User: How does this 64-residue minibinder sit on its target, a Pseudoteredinibacter peptidylprolyl isomerase?

Target: MNLGRSLVKQVSMQTGLGELIFELYPNKAPKTVANFLRYVESKRFNGSDFFRIVTEAHPQTEDPVKIETIQGGLNIDHPNLLESIGHEPTTETGLHHRRGSLSMARYQVGSANGSFFICFRDEPALDFAGARQPDGQGFAVFGQLVDGYPVLDALYARAERDEYLTTPIAIEQVSVLHAP

Starting binder: QNKFGVSEEQIQALVERVMAVVEASPTGKVDLSPERLSEILGLYDPSYGDLLAEVKKRVRKRQI

Modelled complex:
């Protein structure tokens, strides 16, 4: 067995603005990483998009704390969604929301499935006990951007007046990278 | 009271009705097409199109 593959996985996300490379932590967030890899390996993210960008400029008046996030994948009504997964909070995984963190979008606990987000900045309000989600359970971090920060900045720069984009940014392909 | 002809409180009540369906979904998937929203909310007149779109937008915003 390749030791690097059991500890860390890397994925390449080819977007309309360039490549993002994420490191995933299957030993820390096993359910969440396994779910994400099911979408990657079945090519369900290919041809999806980033469809929502939330910034400090947005009102976010329904929320107690503002965040800056870039959301993509398959939204709640997409026909290619798989079943939802159990929640892996930051206190269980030891992963926290930092700039470049890859995390799962969700409604209630246990509803995460095919939509993820990237933190544009450190977002402690998204951790367990953070104020952004009223249920106090936060969001499930499962990876980290390790290359492509200029692409992350370019994604953020595509923010529109509304959080939901009228010009989504393509996610052309997501592929597992083999361990060095 | 707004451009949809209903109060903000009425829009939020419609959002909560759709959210109840979202939260009850056993698979985490919910059809949010105009046809399904009409069925969930009992709002079938075509003039509700913009209101249904606003309700969908707010339901989607509840995610993160």
């Amino acid at each position: 067995m390749n030791l690097g593959r059991s500890l860390v996985k890397q994925v390449s996300m080819q977007t309309g603005l360039g490549e993002l490379i994420f490191e995933l932590y299957p030993n820390k967030a096993p359910k969440t990483v396994a779910n994400f890899l099911r979408y990657v390996e079945s090519k369900r993210f290919n041809g999806s998009d980033f469809f929502r960008i939330v910034t400090e400029a947005h009102p976010q008046t329904e929320d107690p704390v503002k965040i800056e996030t870039i959301q993509g994948g398959l939204n709640i009504d997409h026909p290619n969604l798989l079943e939802s997964i159990g929640h892996e909070p930051t206190t269980e995984t030891g992963l926290h929301h930092r700039r470049g963190s890859l995390s799962m979008a969700r409604y209630q606990v246990g509803s995460a499935n095919g939509s993820f987000f990237i933190c544009f900045r450190d977002e402690p309000a998204l951790d367990f006990a953070g104020a952004r989600q009223p249920d106090g359970q936060g969001f499930a971090v499962f990876g980290q951007l390790v290359d492509g920060y200029p692409v992350l900045d370019a994604l953020y720069a595509r923010a529109e007046r509304d959080e939901y984009l009228t010009t989504p940014i393509a996610i052309e392909q997501v592929s597992v990278l083999h361990a060095p | 009271q707004n451009k949809f002809g209903v109060s903000e409180e009425q829009i939020q009540a419609l959002v909560e009705r759709v959210m109840a369906v979202v939260e009850a979904s056993p698979t985490g998937k919910v059809d949010l097409s105009p046809e399904r929203l009409s069925e969930i909310l009992g709002l079938y007149d075509p003039s509700y199109g913009d209101l249904l779109a606003e309700v969908k937008k707010r339901v989607r915003k509840r995610q993160i």

Model: All structures and outcomes here are computed, not measured. The binder's terminal I64 nestles among target I67, T69, F117 and F139, while the end of helix 3 runs past target Y107 and Y164. Helix 1 meets Y107 and Q108, and the following loop lies along I76, D77, L81 and S84.

User: The first step is K29N. Binder K29 rests on target L81 and hydrogen-bonds to its backbone. How does the variant compare with the starting design?

Model: Its predicted affinity falls short. N29 still touches L81, but that hydrogen bond goes, as does one from binder G28 to target N113. Whether those losses are the cause is unclear.

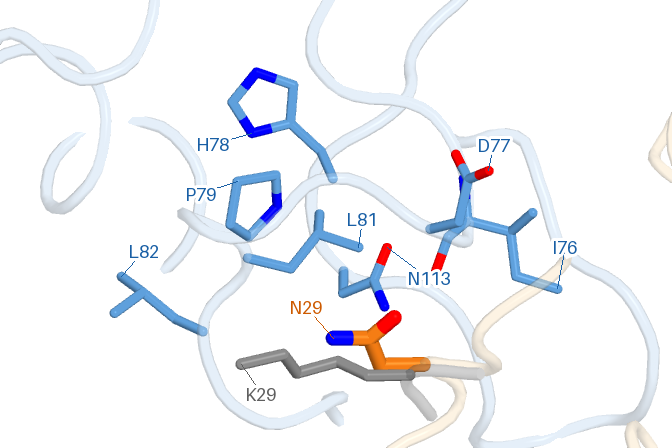
K29N near target L81 and N113, with the old side chain gray, the new one orange and target residues blue. Each close-up shows one of several predicted models, with close polar atoms joined by dashes; the discussion ignores those that don't recur across predictions.

User: Does K29Y, replacing the same lysine, leave binding better or worse?

Model: Neither; predicted binding is about equal. Y29 moves onto target D77. Both hydrogen bonds vanish here too, so their loss alone cannot explain the asparagine result.

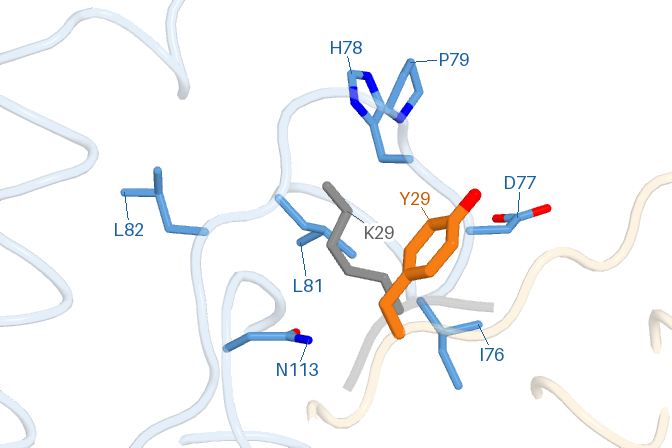
K29Y near target D77 and L81.

User: Binder E23 lies against target Q108 and bonds to it through the backbone. Does E23D hold on as well?

Model: Just as well, in the model. D23 keeps the packing without the bond, and new hydrogen bonds elsewhere may compensate.

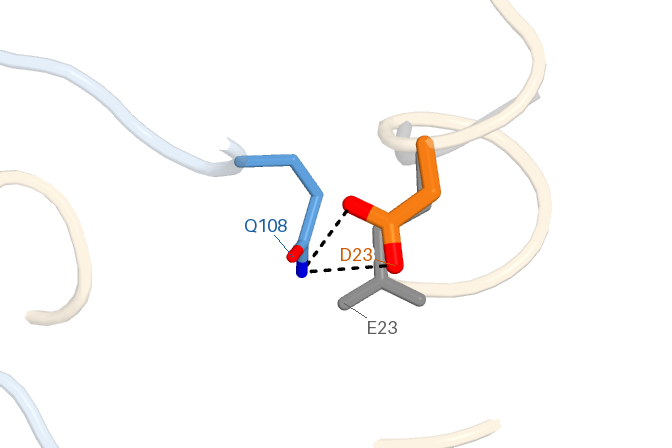
E23D beside target Q108.

User: Binder V59 makes a backbone hydrogen bond to target Y107. How does V59A stack up?

Model: Behind, by prediction. The bond survives, so the contacts offer no clear explanation.

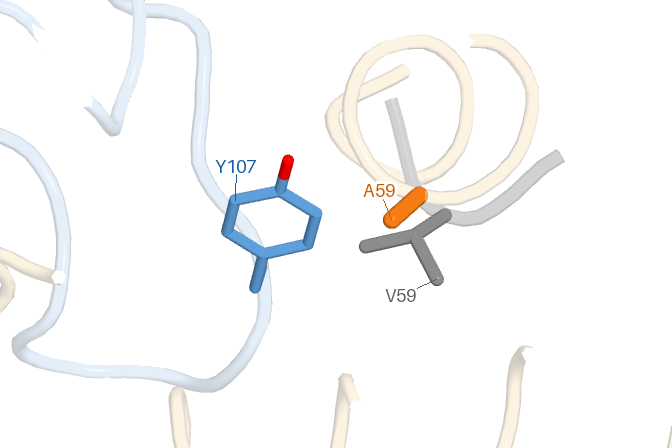
V59A beside target Y107.

User: Binder R62 leans on Y107 too. How does R62A compare?

Model: It is predicted to bind less well. A62 still reaches Y107, but a methyl group probably covers less of the ring than arginine's long chain.

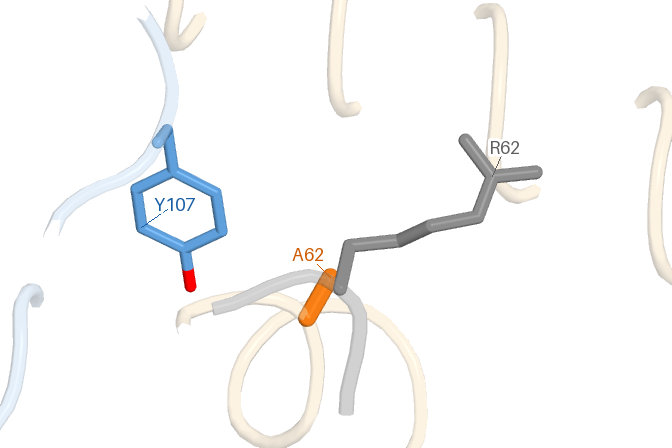
R62A beside target Y107.

User: Binder I64 fills the pocket and shares a backbone bond with target R106. Is I64L better or worse?

Model: Better, as computed, and it becomes the current lead. L64 keeps the pocket contacts, while its backbone bonds to target R52 and R132 instead. Leucine branches farther from the backbone, which may let the chain's end face those arginines.

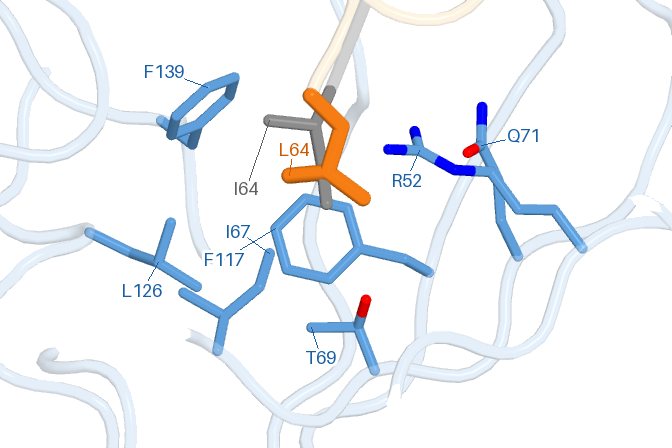
I64L among target R52, I67, T69, F117 and F139.

User: Binder L32 touches target I76 and D77. Does L32I hold on as well as the current lead?

Model: Yes, predicted binding is level, so the lead stays. I32 makes the same contacts, suggesting that either shape fits.

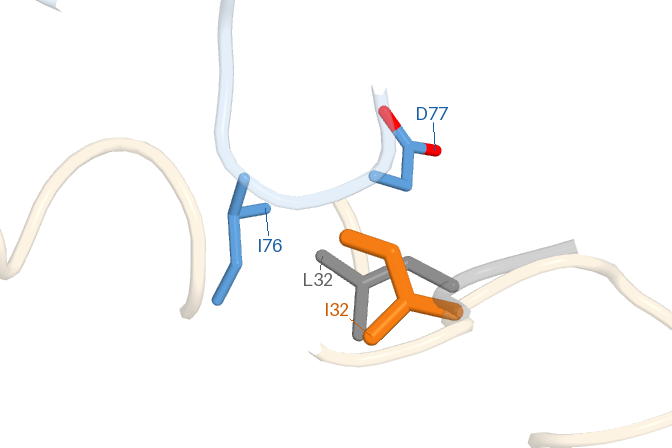
L32I beside target I76 and D77.

User: In the current lead, binder K61 rests on target Y164. How does K61R stack up?

Model: It is predicted to come out ahead and is carried forward. R61 adds salt bridges to target D63 and E163 and a backbone bond to Y164. Its broad guanidinium group can span both acids, apparently outweighing the nearby positive charges of target R52 and R132.

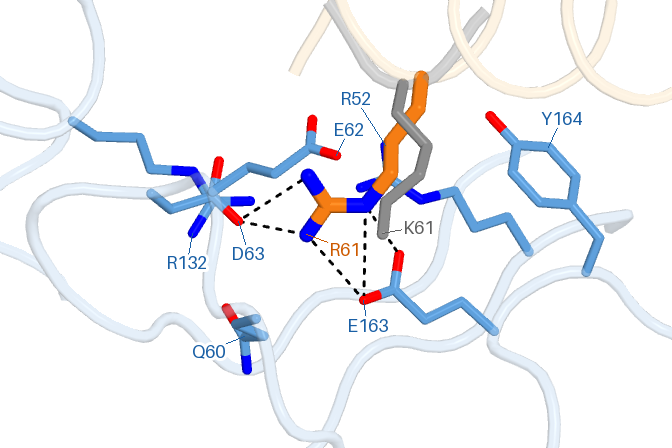
K61R among target R52, D63, R132, E163 and Y164.

User: Binder R60 contacts target N75 and Y164, with a backbone bond to the latter. How does R60K compare?

Model: It closely matches the lead in predicted affinity and is not kept. K60 gives up Y164 for a salt bridge to target D77, plausibly an even trade.

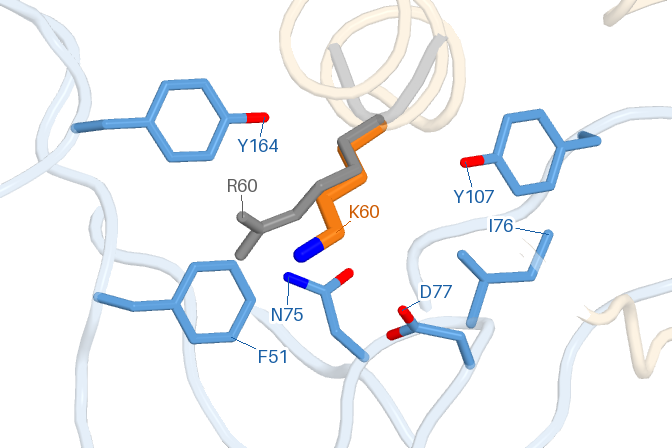
R60K near target N75, D77 and Y164.

User: Binder Q63 hydrogen-bonds to target Q71, N75, Y107 and S115, pairs backbones with R106 and touches A105. Is Q63I better or worse?

Model: Far worse, the model predicts. I63 packs against target I76, R106 and Y107, but its side chain cannot hydrogen-bond, and binder M19 and V59 lose contact with Y107. A branched hydrocarbon probably suits this polar recess poorly.

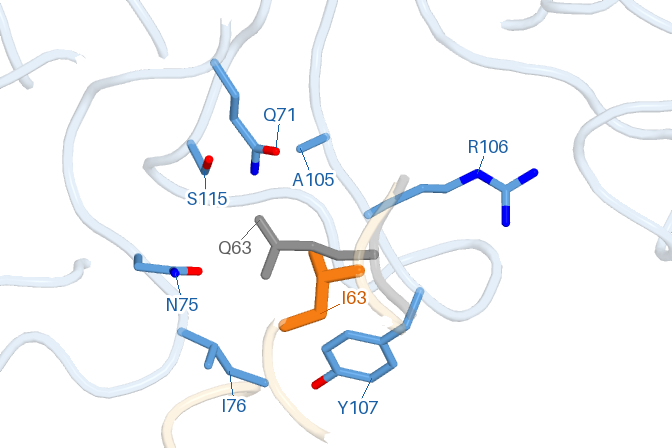
Q63I among target Q71, N75, Y107 and S115.

User: Binder K56 forms a salt bridge with target D77, and L64 occupies the pocket. Does K56A/L64E still hold on as well?

Model: No, predicted binding is much weaker, and the model cannot place the binder reliably. Burying a charge between phenylalanines is likely costly, but the substitutions are not tested separately.

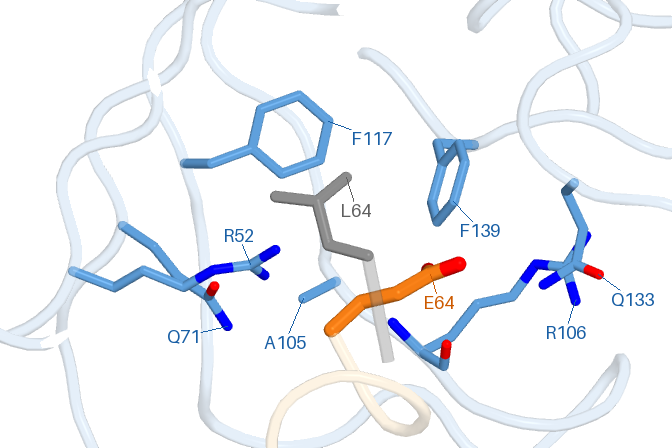
L64E near target F117 and F139, with the variant overlaid on the earlier design's pose.

User: Binder A53 has no consistent contact with the target. How does A53E stack up?

Model: Roughly level in the prediction, so the lead is unchanged. E53 also stays clear of the target, which probably explains it.

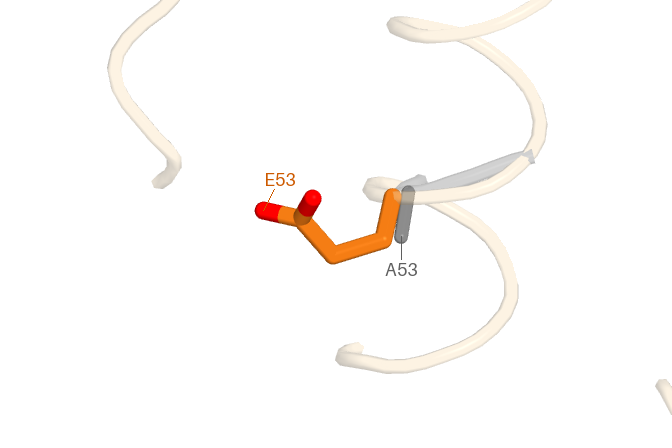
A53E, with no target residue close enough to draw.

User: R60L/Q63R changes the arginine against target N75 and Y164 and the glutamine in the polar recess. How does it compare?

Model: Its predicted affinity falls far short. L60 retains Y164, and R63 bonds to target N75 and R52 but no longer to Q71 or S115. Arginine may be too large for the recess, though L60 could share the blame.

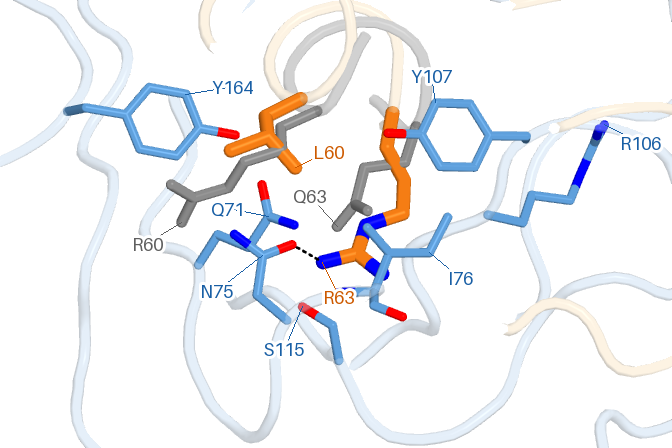
R60L/Q63R near target Q71, N75, S115 and Y164.

User: Binder E23 sits on Q108, and R61 bridges D63 and E163. Is E23M/R61K better or worse?

Model: Worse, as modelled. M23 preserves the Q108 contacts, while K61 keeps E163 but loses D63. That fits the earlier preference for arginine, without clearing M23.

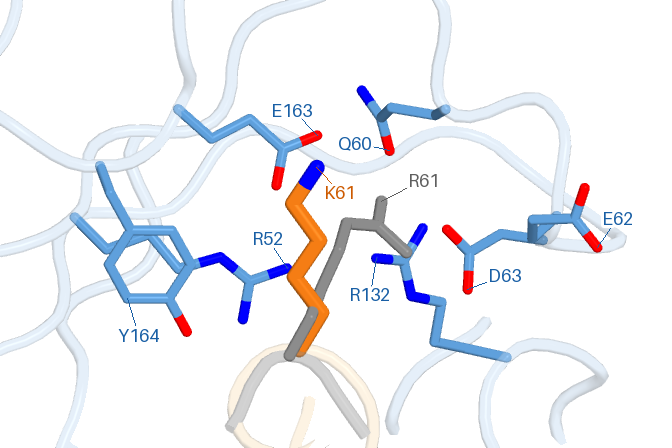
R61K near target D63, E163 and Y164.

User: Does K56R, at the salt bridge to target D77, hold on as well?

Model: About as well, by prediction, and the lead stands. R56 keeps the bridge, so either positive side chain seems adequate. Binder Q63 loses its bonds to N75 and S115 with no apparent net cost.

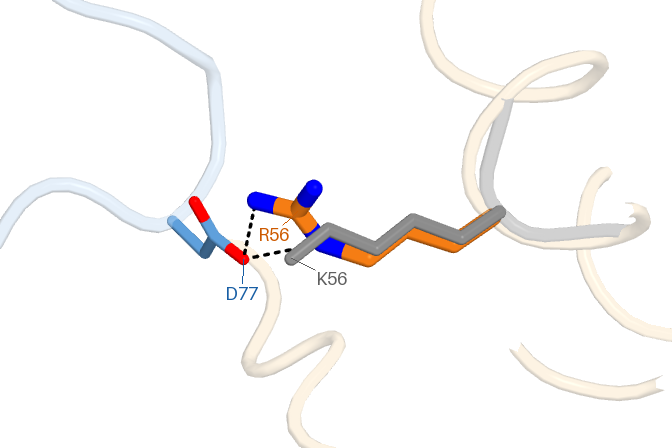
K56R beside target D77.

User: E23Y/V59L alters the residues bonded through their backbones to target Q108 and Y107. How does it stack up?

Model: Behind the lead in predicted binding. L59 keeps its bond, Y23 only packs on Q108, and binder G28 and Q63 lose hydrogen bonds. Added bulk may shift the fit, but neither substitution can be singled out.

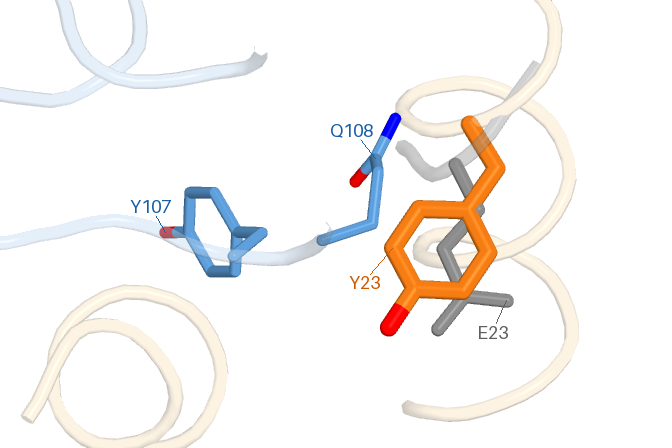
E23Y beside target Y107 and Q108.

User: Binder Y48 has no lasting target contact, while R60 touches N75 and Y164. How does Y48L/R60A compare?

Model: It is predicted to outperform the current lead and replaces it. L48 stays off the target, A60 settles on target I76, and binder L32 regains contact with I76, although Q63 loses its bonds to Q71 and S115. A small residue at 60 may allow closer packing, but L48 could contribute through the binder's fold.

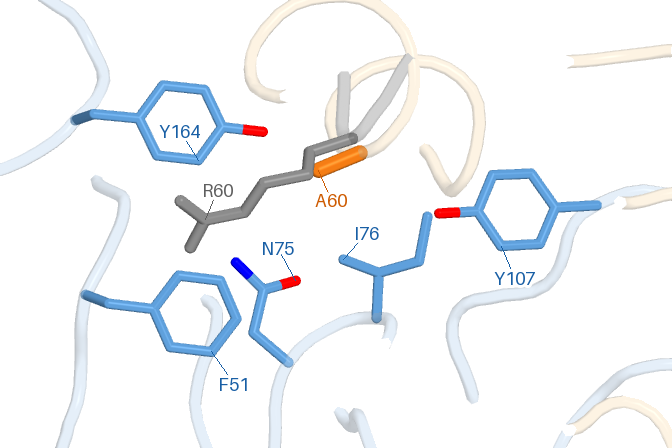
R60A near target N75, I76 and Y164.

User: Binder L32 now packs on I76 and D77 and has a backbone bond to D77, while R61 still bridges the two acids. Is L32I/R61M better or worse?

Model: Worse, in the prediction. I32 loses the backbone bond, and M61 lies against target R52 and Y164 without salt bridges. Since L32I alone was neutral in an earlier lead, the missing charge is the likelier cause.

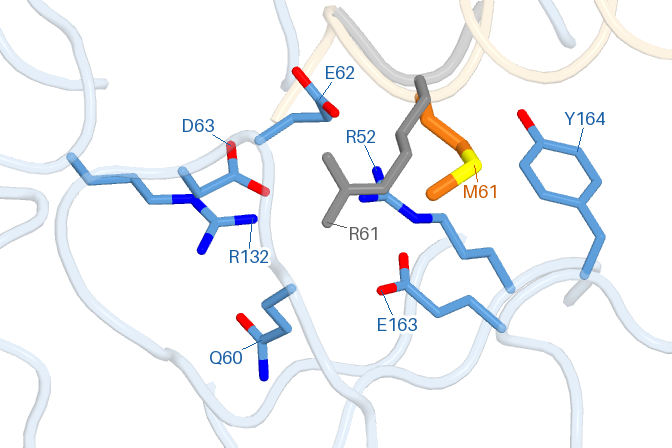
R61M near target R52, D63, E163 and Y164.

User: Which design is best overall, and what does this target want?

Model: The best carries Y48L/R60A/K61R/I64L. It is predicted to bind far better than the starting design, with a confidently modelled interface.

Final binder: QNKFGVSEEQIQALVERVMAVVEASPTGKVDLSPERLSEILGLYDPSLGDLLAEVKKRVARRQL

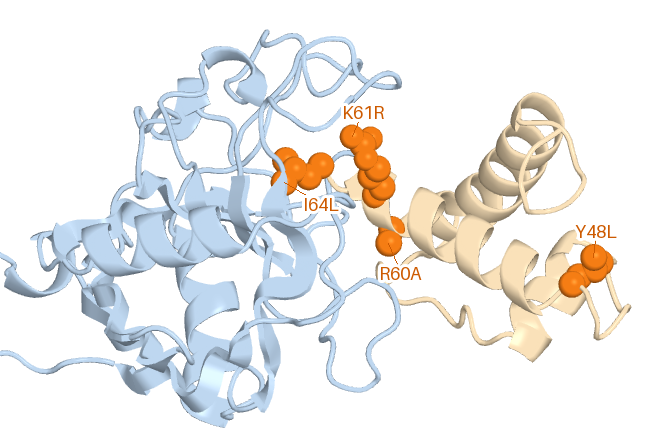
The final complex, with the target pale blue, the binder pale orange and side chains changed from the start as orange spheres.

The predictions favor a binder anchored by its C-terminal end. Position 64 wants a hydrophobic side chain, leucine over isoleucine, among target I67, T69, F117 and F139, with its backbone meeting R52 and R132. Position 63 favors glutamine beside N75, R106 and Y107, though not all its hydrogen bonds seem essential. Position 61 favors arginine, reaching D63 and E163, and alanine at 60 fits against I76, at least alongside L48.

Around that anchor, the predictions support keeping V59 and R62 by Y107, lysine or arginine at 56 facing D77, and leucine or isoleucine at 32 against I76. They argue against asparagine at 29, alanine at 59 or 62, and isoleucine at 63. On the less certain evidence of paired substitutions, they also disfavor arginine at 63, an uncharged residue at 61 and an acidic side chain in the pocket at 64.